# Side chains at the interface of a TsaE minibinder

The target is TsaE, a tRNA threonylcarbamoyladenosine biosynthesis protein from Negativicutes: MFTCMTSSPEETVHLAELVGQKIREGTVLCLEGDLGAGKTLFVQSLAHTLGVEGEVTSPTFNLMNVYEGICRIYHFDLYRLETEEELEDIGFYEYTEEPEGIVVIEWPDKFPESLPEDYVKISIERTGETENSRRFMFSCAGEKYQEFIKELETFVHTSH

The starting design is a minibinder of 91 residues: GPPQILILKVPNSQVEELVEFVRSEFPDYEVEEERRHSRKSKRTRGIAYVRNSKGKSVLIILGIVPEGEAEPFEEYKRKIREQLEADRRAQ

The site has two parts. The target's strands present hydrophobic M64 and V66 alongside N65, E68, R72 and Y74. A largely helical region presents I90, Y93 and Y95 among acidic residues, including E84, D89, E94 and E97. The binder faces both with its strands and loops.

Every structure and outcome here is computed rather than measured, with effects judged by comparing how a structure prediction model scores each interface. Each variant is made from the best design so far, called the parent, and its substitutions are kept only if it scores above that parent.

## Facing the helices and strands

Binder S38, on strand 2, rests against target Y93 and E94 and hydrogen-bonds to E97. Binder I60, on strand 4, lies against target V66 and E68. What follows from S to L at position 38 with I to K at position 60?

Result: The variant scores far below the parent, and the model cannot place it with confidence. A lost hydrogen bond or a charge beside valine could be responsible, but the pair does not separate them.

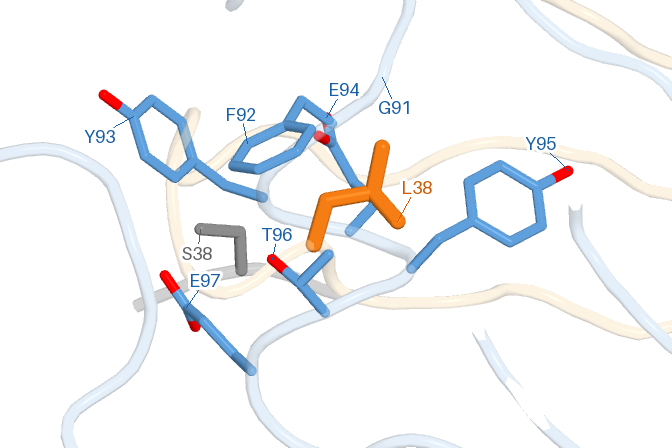
S to L at position 38, overlaid on the parent's pose near target Y93, E94 and E97, with the old side chain gray, the new one orange and the target blue. Dashes in these pictures mark polar contacts in a single prediction; the description keeps to bonds found in a majority of the models.

On strand 1, binder K9 touches target N62 and hydrogen-bonds to N65 and the backbones of N62 and M64. How does K to R at position 9 fare?

Result: Predicted binding is stronger, and this variant becomes the parent. Arginine keeps those contacts except the N62 backbone bond, while binder E34 gains a hydrogen bond to target Y74 and binder Y49 meets target E68. The benefit may come from these adjustments elsewhere.

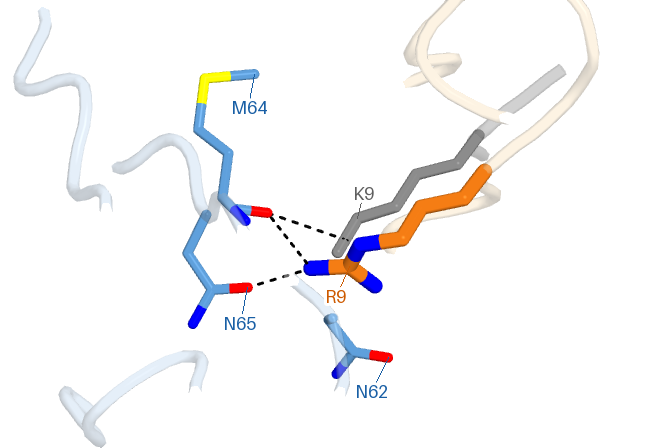
K to R at position 9, beside target N62, M64 and N65.

Nearby, binder I7 only grazes target N65 and V66. What does I to L at position 7 do?

Result: It is predicted to weaken binding. Leucine reaches target M64, but the binder shifts and its R9 loses target N62, M64 and N65. The different branching may change how the strand sits.

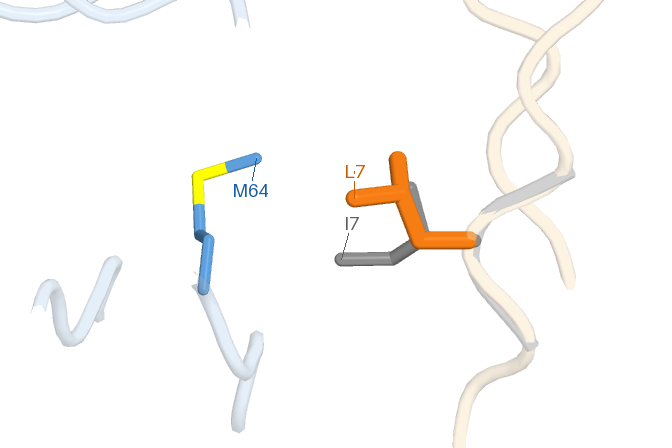
I to L at position 7, near target M64, with the parent overlaid on the variant's pose.

Binder K40, in a loop, forms a salt bridge with target E84, leans on and hydrogen-bonds to Y93, and bonds to E97 through its own backbone. Binder S38 also meets those last two residues. What about S to M at position 38 with K to L at position 40?

Result: The variant is far less likely to bind, by the model, and has no reliable placement. Hydrophobic replacements probably suit this acidic patch poorly, though neither is tested alone.

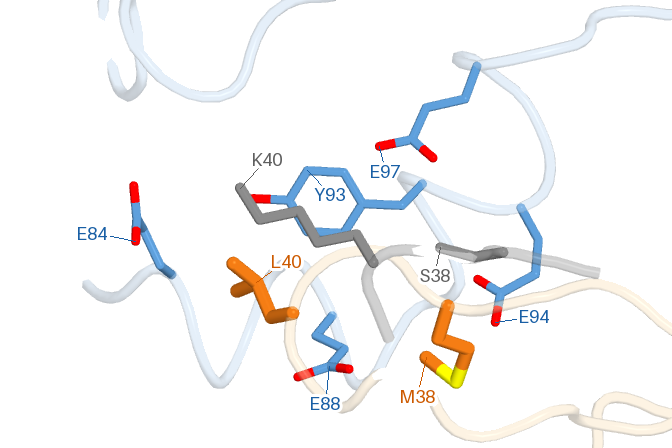
S to M at position 38 and K to L at position 40, near target E84, Y93 and E97.

Binder R51, on strand 3, forms a salt bridge with target E68 while close to the target's positive R72. Binder K56 makes no lasting contact. How do R to K at position 51 and K to R at position 56 affect the design?

Result: Predicted binding is weaker. K51 stays near target R72 without the salt bridge, and R56 remains unengaged. The binder shifts, detaching R9 from its partners. Preserving charge is apparently not enough.

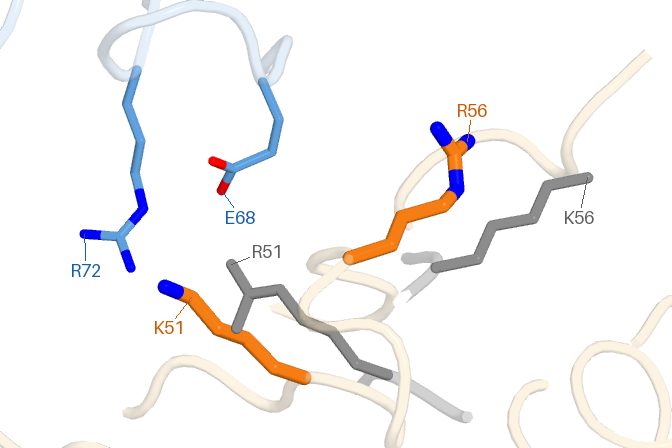
R to K at position 51 and K to R at position 56, with target E68 and R72.

Binder H37 brushes target E94 and E97, and binder S57 hydrogen-bonds from a loop to target E68. What comes of H to K at position 37 with S to R at position 57?

Result: The pair is predicted to be very harmful, leaving no trustworthy pose. Arginine might be repelled by target R72, but either substitution could be responsible.

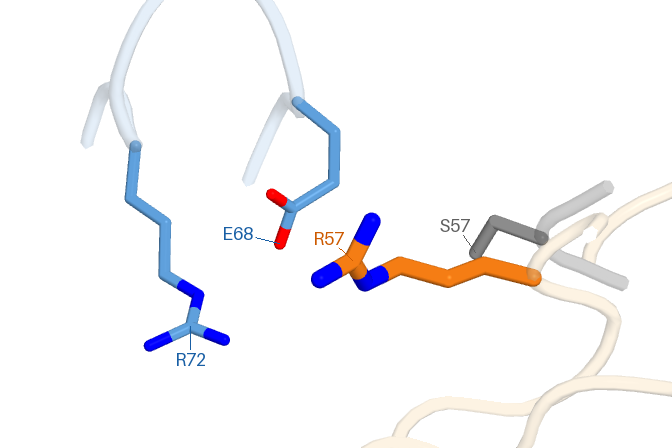
S to R at position 57, near target E68 and R72.

Binder R45, on strand 3, hydrogen-bonds to the target backbone at E88 and D89, touches G91 and forms a salt bridge with E94. Binder R9 holds target N62, M64 and N65. What happens with R to L at position 9 and R to H at position 45?

Result: Predicted binding is much weaker, and the binder's placement is uncertain. The shorter side chains probably cannot reproduce the arginines' polar contacts, although each one's share is unknown.

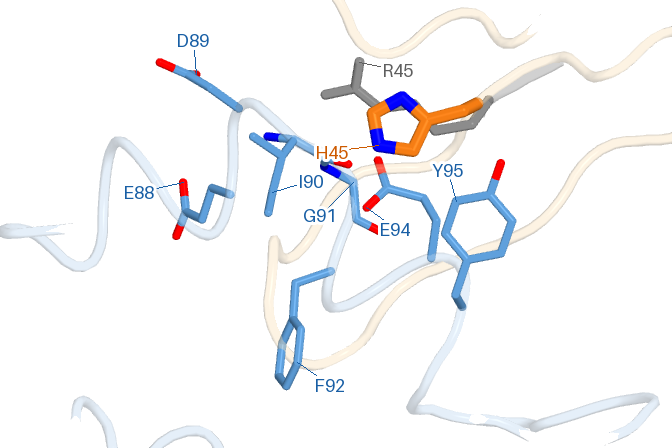
R to H at position 45, overlaid on the parent's pose near target E88, D89 and E94.

In this parent, binder I60 only skims target V66 and E68, while R9 has the partners just described. How does R to H at position 9 with I to K at position 60 compare?

Result: It scores below the parent. In a shifted pose, H9 hydrogen-bonds to target Y95 and K60 pairs with target E100, while binder E32 loses its salt bridge to target R72. The new contacts seem not to repay those lost.

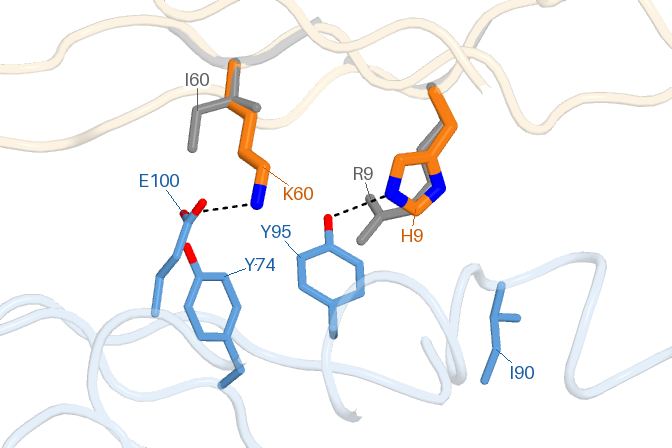
R to H at position 9 and I to K at position 60, near target Y95 and E100, with the parent overlaid on the variant's pose.

## Strands 2 and 3 and the loop between them

Binder S38 sits against target Y93 and E94, hydrogen-bonded to E97. What is the effect of S to N at position 38, which keeps the side chain polar?

Result: The variant scores far below the parent. Asparagine retains only target Y93, and the binder shifts. Leucine and methionine also appear in variants that score poorly, suggesting that this spot needs serine's small size along with its hydroxyl.

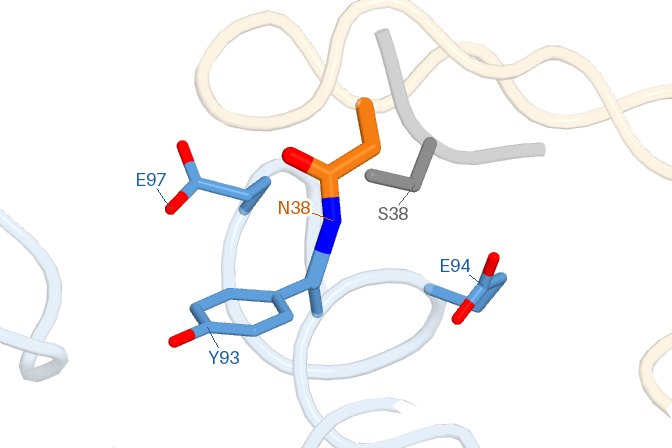
S to N at position 38, beside target Y93, E94 and E97.

Next door, binder H37 makes only glancing contact with target E94 and E97. What does H to Q at position 37 bring?

Result: It is predicted to be harmful. Glutamine finds no steady partner. Binder K40 loses its hydrogen bond to target Y93, while binder R9 gains one to the target's N62 backbone, so the contacts offer no clear explanation.

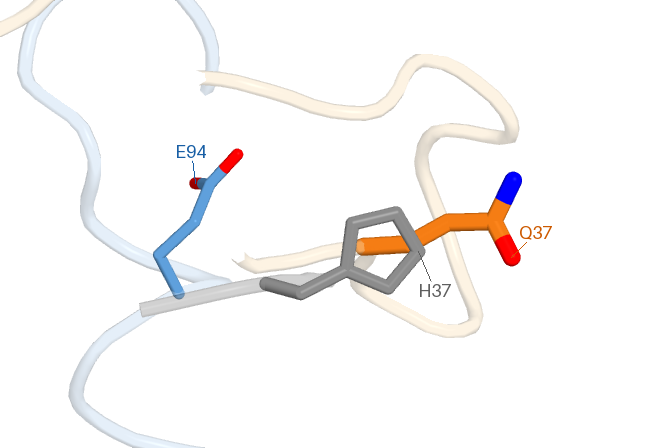
H to Q at position 37, near target E94.

Binder R51 is attracted by target E68 and repelled by target R72. What if its charge is reversed, with R to E at position 51?

Result: The model makes this variant less likely to bind. Glutamate sits near the like charge of target E68, and binder R9 loses its contacts. The salt bridge is probably worth more than relief from R72.

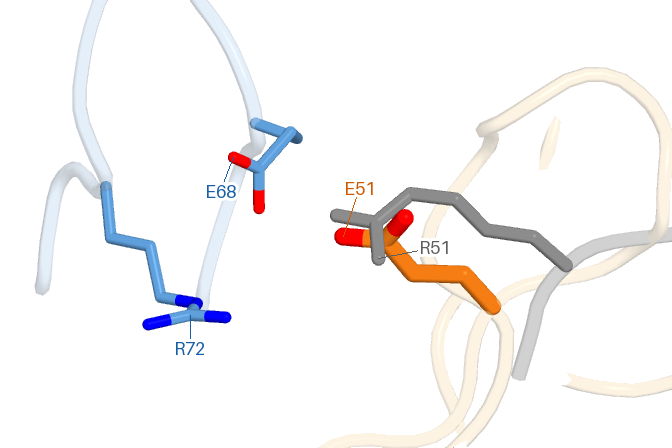
R to E at position 51, with target E68 and R72.

Would a larger ring, H to Y at position 37, change that residue's light touch on target E94 and E97?

Result: Predicted binding is weaker. Tyrosine just grazes target E97, and binder R9 again loses its partners. The local contacts do not show why histidine is preferred.

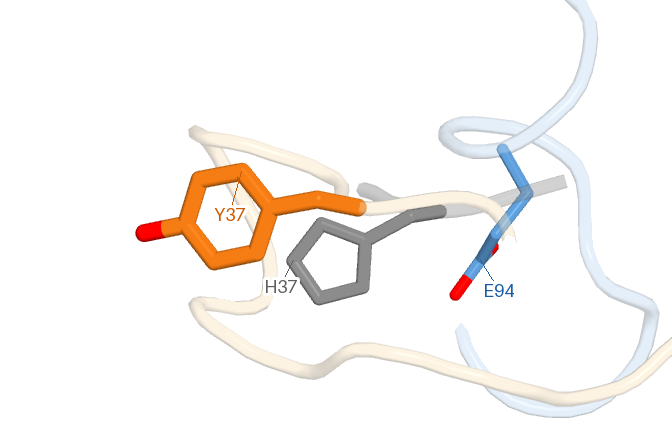
H to Y at position 37, near target E94.

In the loop, binder R39 forms a salt bridge with target E98, and its backbone hydrogen-bonds to target E97. How does R to S at position 39 fare?

Result: It is predicted to be harmless, scoring about level with the parent, and is not kept. The backbone bond survives, but the E98 bridge goes, as does the bridge from binder K40 to target E84. These charge pairs may contribute little in this pose.

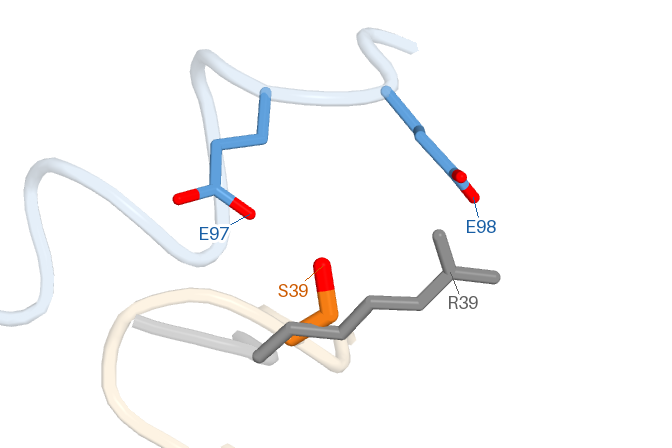
R to S at position 39, beside target E97 and E98.

## Around target V66 and Y95, and the acidic rim

Binder I60 makes slight contact with target V66 and E68. What does removing one carbon, I to V at position 60, do?

Result: The variant scores far above the parent and replaces it. Valine settles against target V66 as the binder shifts, and binder I5, I7 and R9 meet target V66, M64 and I90 respectively. The smaller side chain may allow a closer hydrophobic fit. R9 gives up its earlier hydrogen bonds here too, so their loss alone cannot explain the weaker variants.

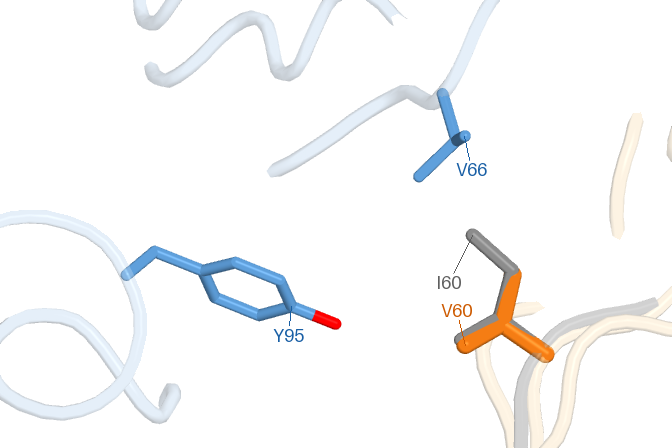
I to V at position 60, near target V66 and Y95, with the previous parent overlaid on the variant's pose.

Binder S57 now both touches and hydrogen-bonds to target E68. What about S to I at position 57?

Result: Predicted binding is essentially unchanged, and the parent stays. Isoleucine lies against target V66, E68 and R72, but the hydrogen bond disappears and binder V60 loses target V66. Gains and losses plausibly cancel.

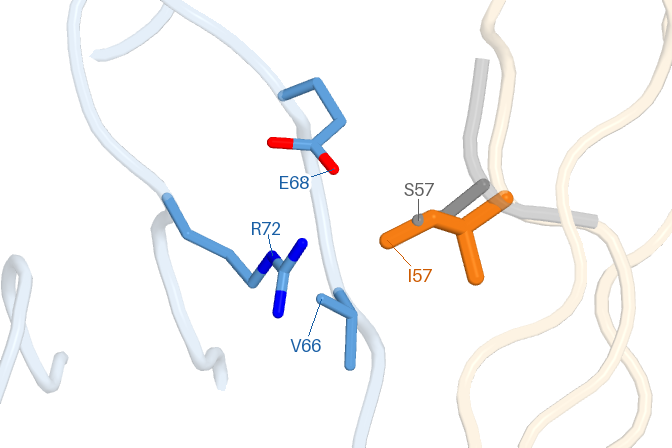
S to I at position 57, with target V66, E68 and R72.

On strand 3, binder I47 rests against target Y95. How does I to V at position 47 compare?

Result: It is predicted to weaken binding. Valine hardly reaches the ring, and binder S38 loses its hydrogen bond to target E97. The extra carbon seems to fill useful space here.

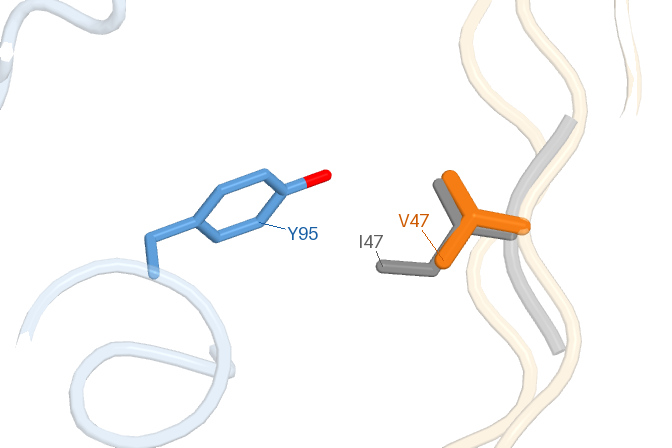
I to V at position 47, beside target Y95.

Binder R51 now lies along target E68 as well as forming a salt bridge with it, still close to target R72. What does R to K at position 51 do alone?

Result: Predicted binding is far weaker. Lysine still touches target E68 and stays near R72, but forms no salt bridge. Every replacement tried here loses that bridge, suggesting that it depends on arginine's reach and broad charged tip.

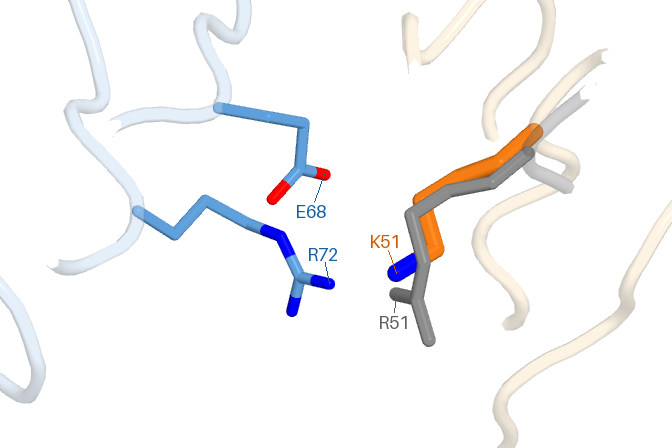
R to K at position 51, with target E68 and R72.

Binder P11, in a loop, has no steady partner. Binder K40 now leans on target Y93 and keeps its backbone bond to target E97. What follows from P to S at position 11 with K to R at position 40?

Result: The pair is predicted to strengthen binding and is kept. R40 retains both contacts and adds a salt bridge to target E84, S11 stays unengaged, and binder I5 gains contacts with target N62 and N65. Arginine's reach is a plausible cause, but neither substitution is isolated.

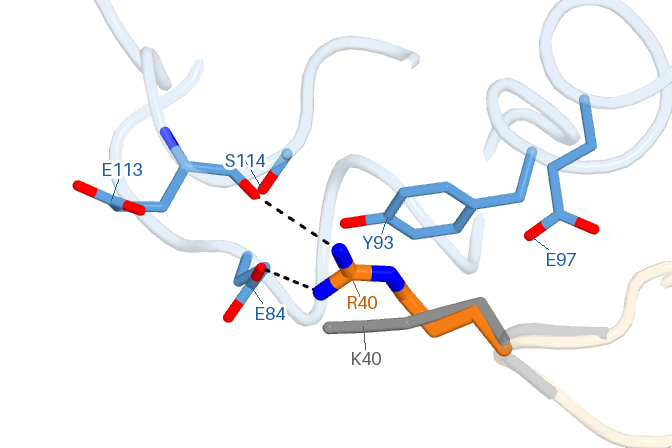
K to R at position 40, near target E84, Y93 and E97.

## The whole interface

The best design scores far above the start and has a confidently predicted interface. It carries R9, S11, R40 and V60: GPPQILILRVSNSQVEELVEFVRSEFPDYEVEEERRHSRRSKRTRGIAYVRNSKGKSVLVILGIVPEGEAEPFEEYKRKIREQLEADRRAQ

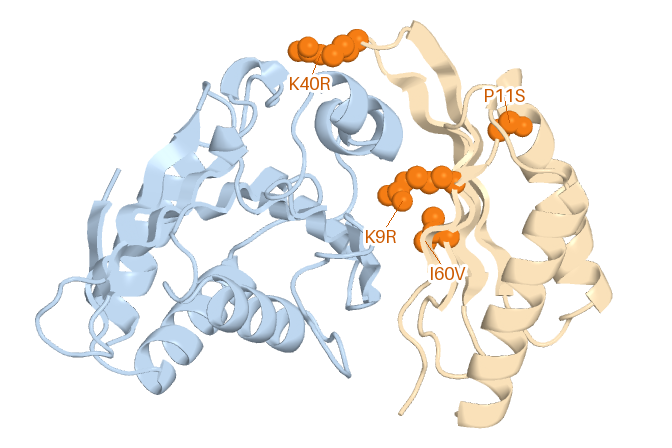
The final complex, with the target pale blue, the binder pale orange and side chains that differ from the start as orange spheres.

The predictions favor closely fitted hydrophobic side chains: binder I5, I7 and V60 against target M64 and V66, and binder I47 and L62 against target Y95. Size is specific to each spot, with valine preferred at 60 and isoleucine at 47.

Toward the target's acidic residues, they favor a small serine at binder position 38 for E97 and arginine at 51 for E68. Binder R36, R40 and R45 also engage the acidic helices, though their individual contributions are untested. Arginine is the preferred residue tried at 9, and histidine at 37.

Binder positions 39 and 57 each tolerate a substitution. The predictions argue against enlarging S38, stripping the polar side chains at 38 and 40 together, or treating lysine as equivalent to arginine at 51. Lysine at 60 also deserves caution, although it is tried only in pairs.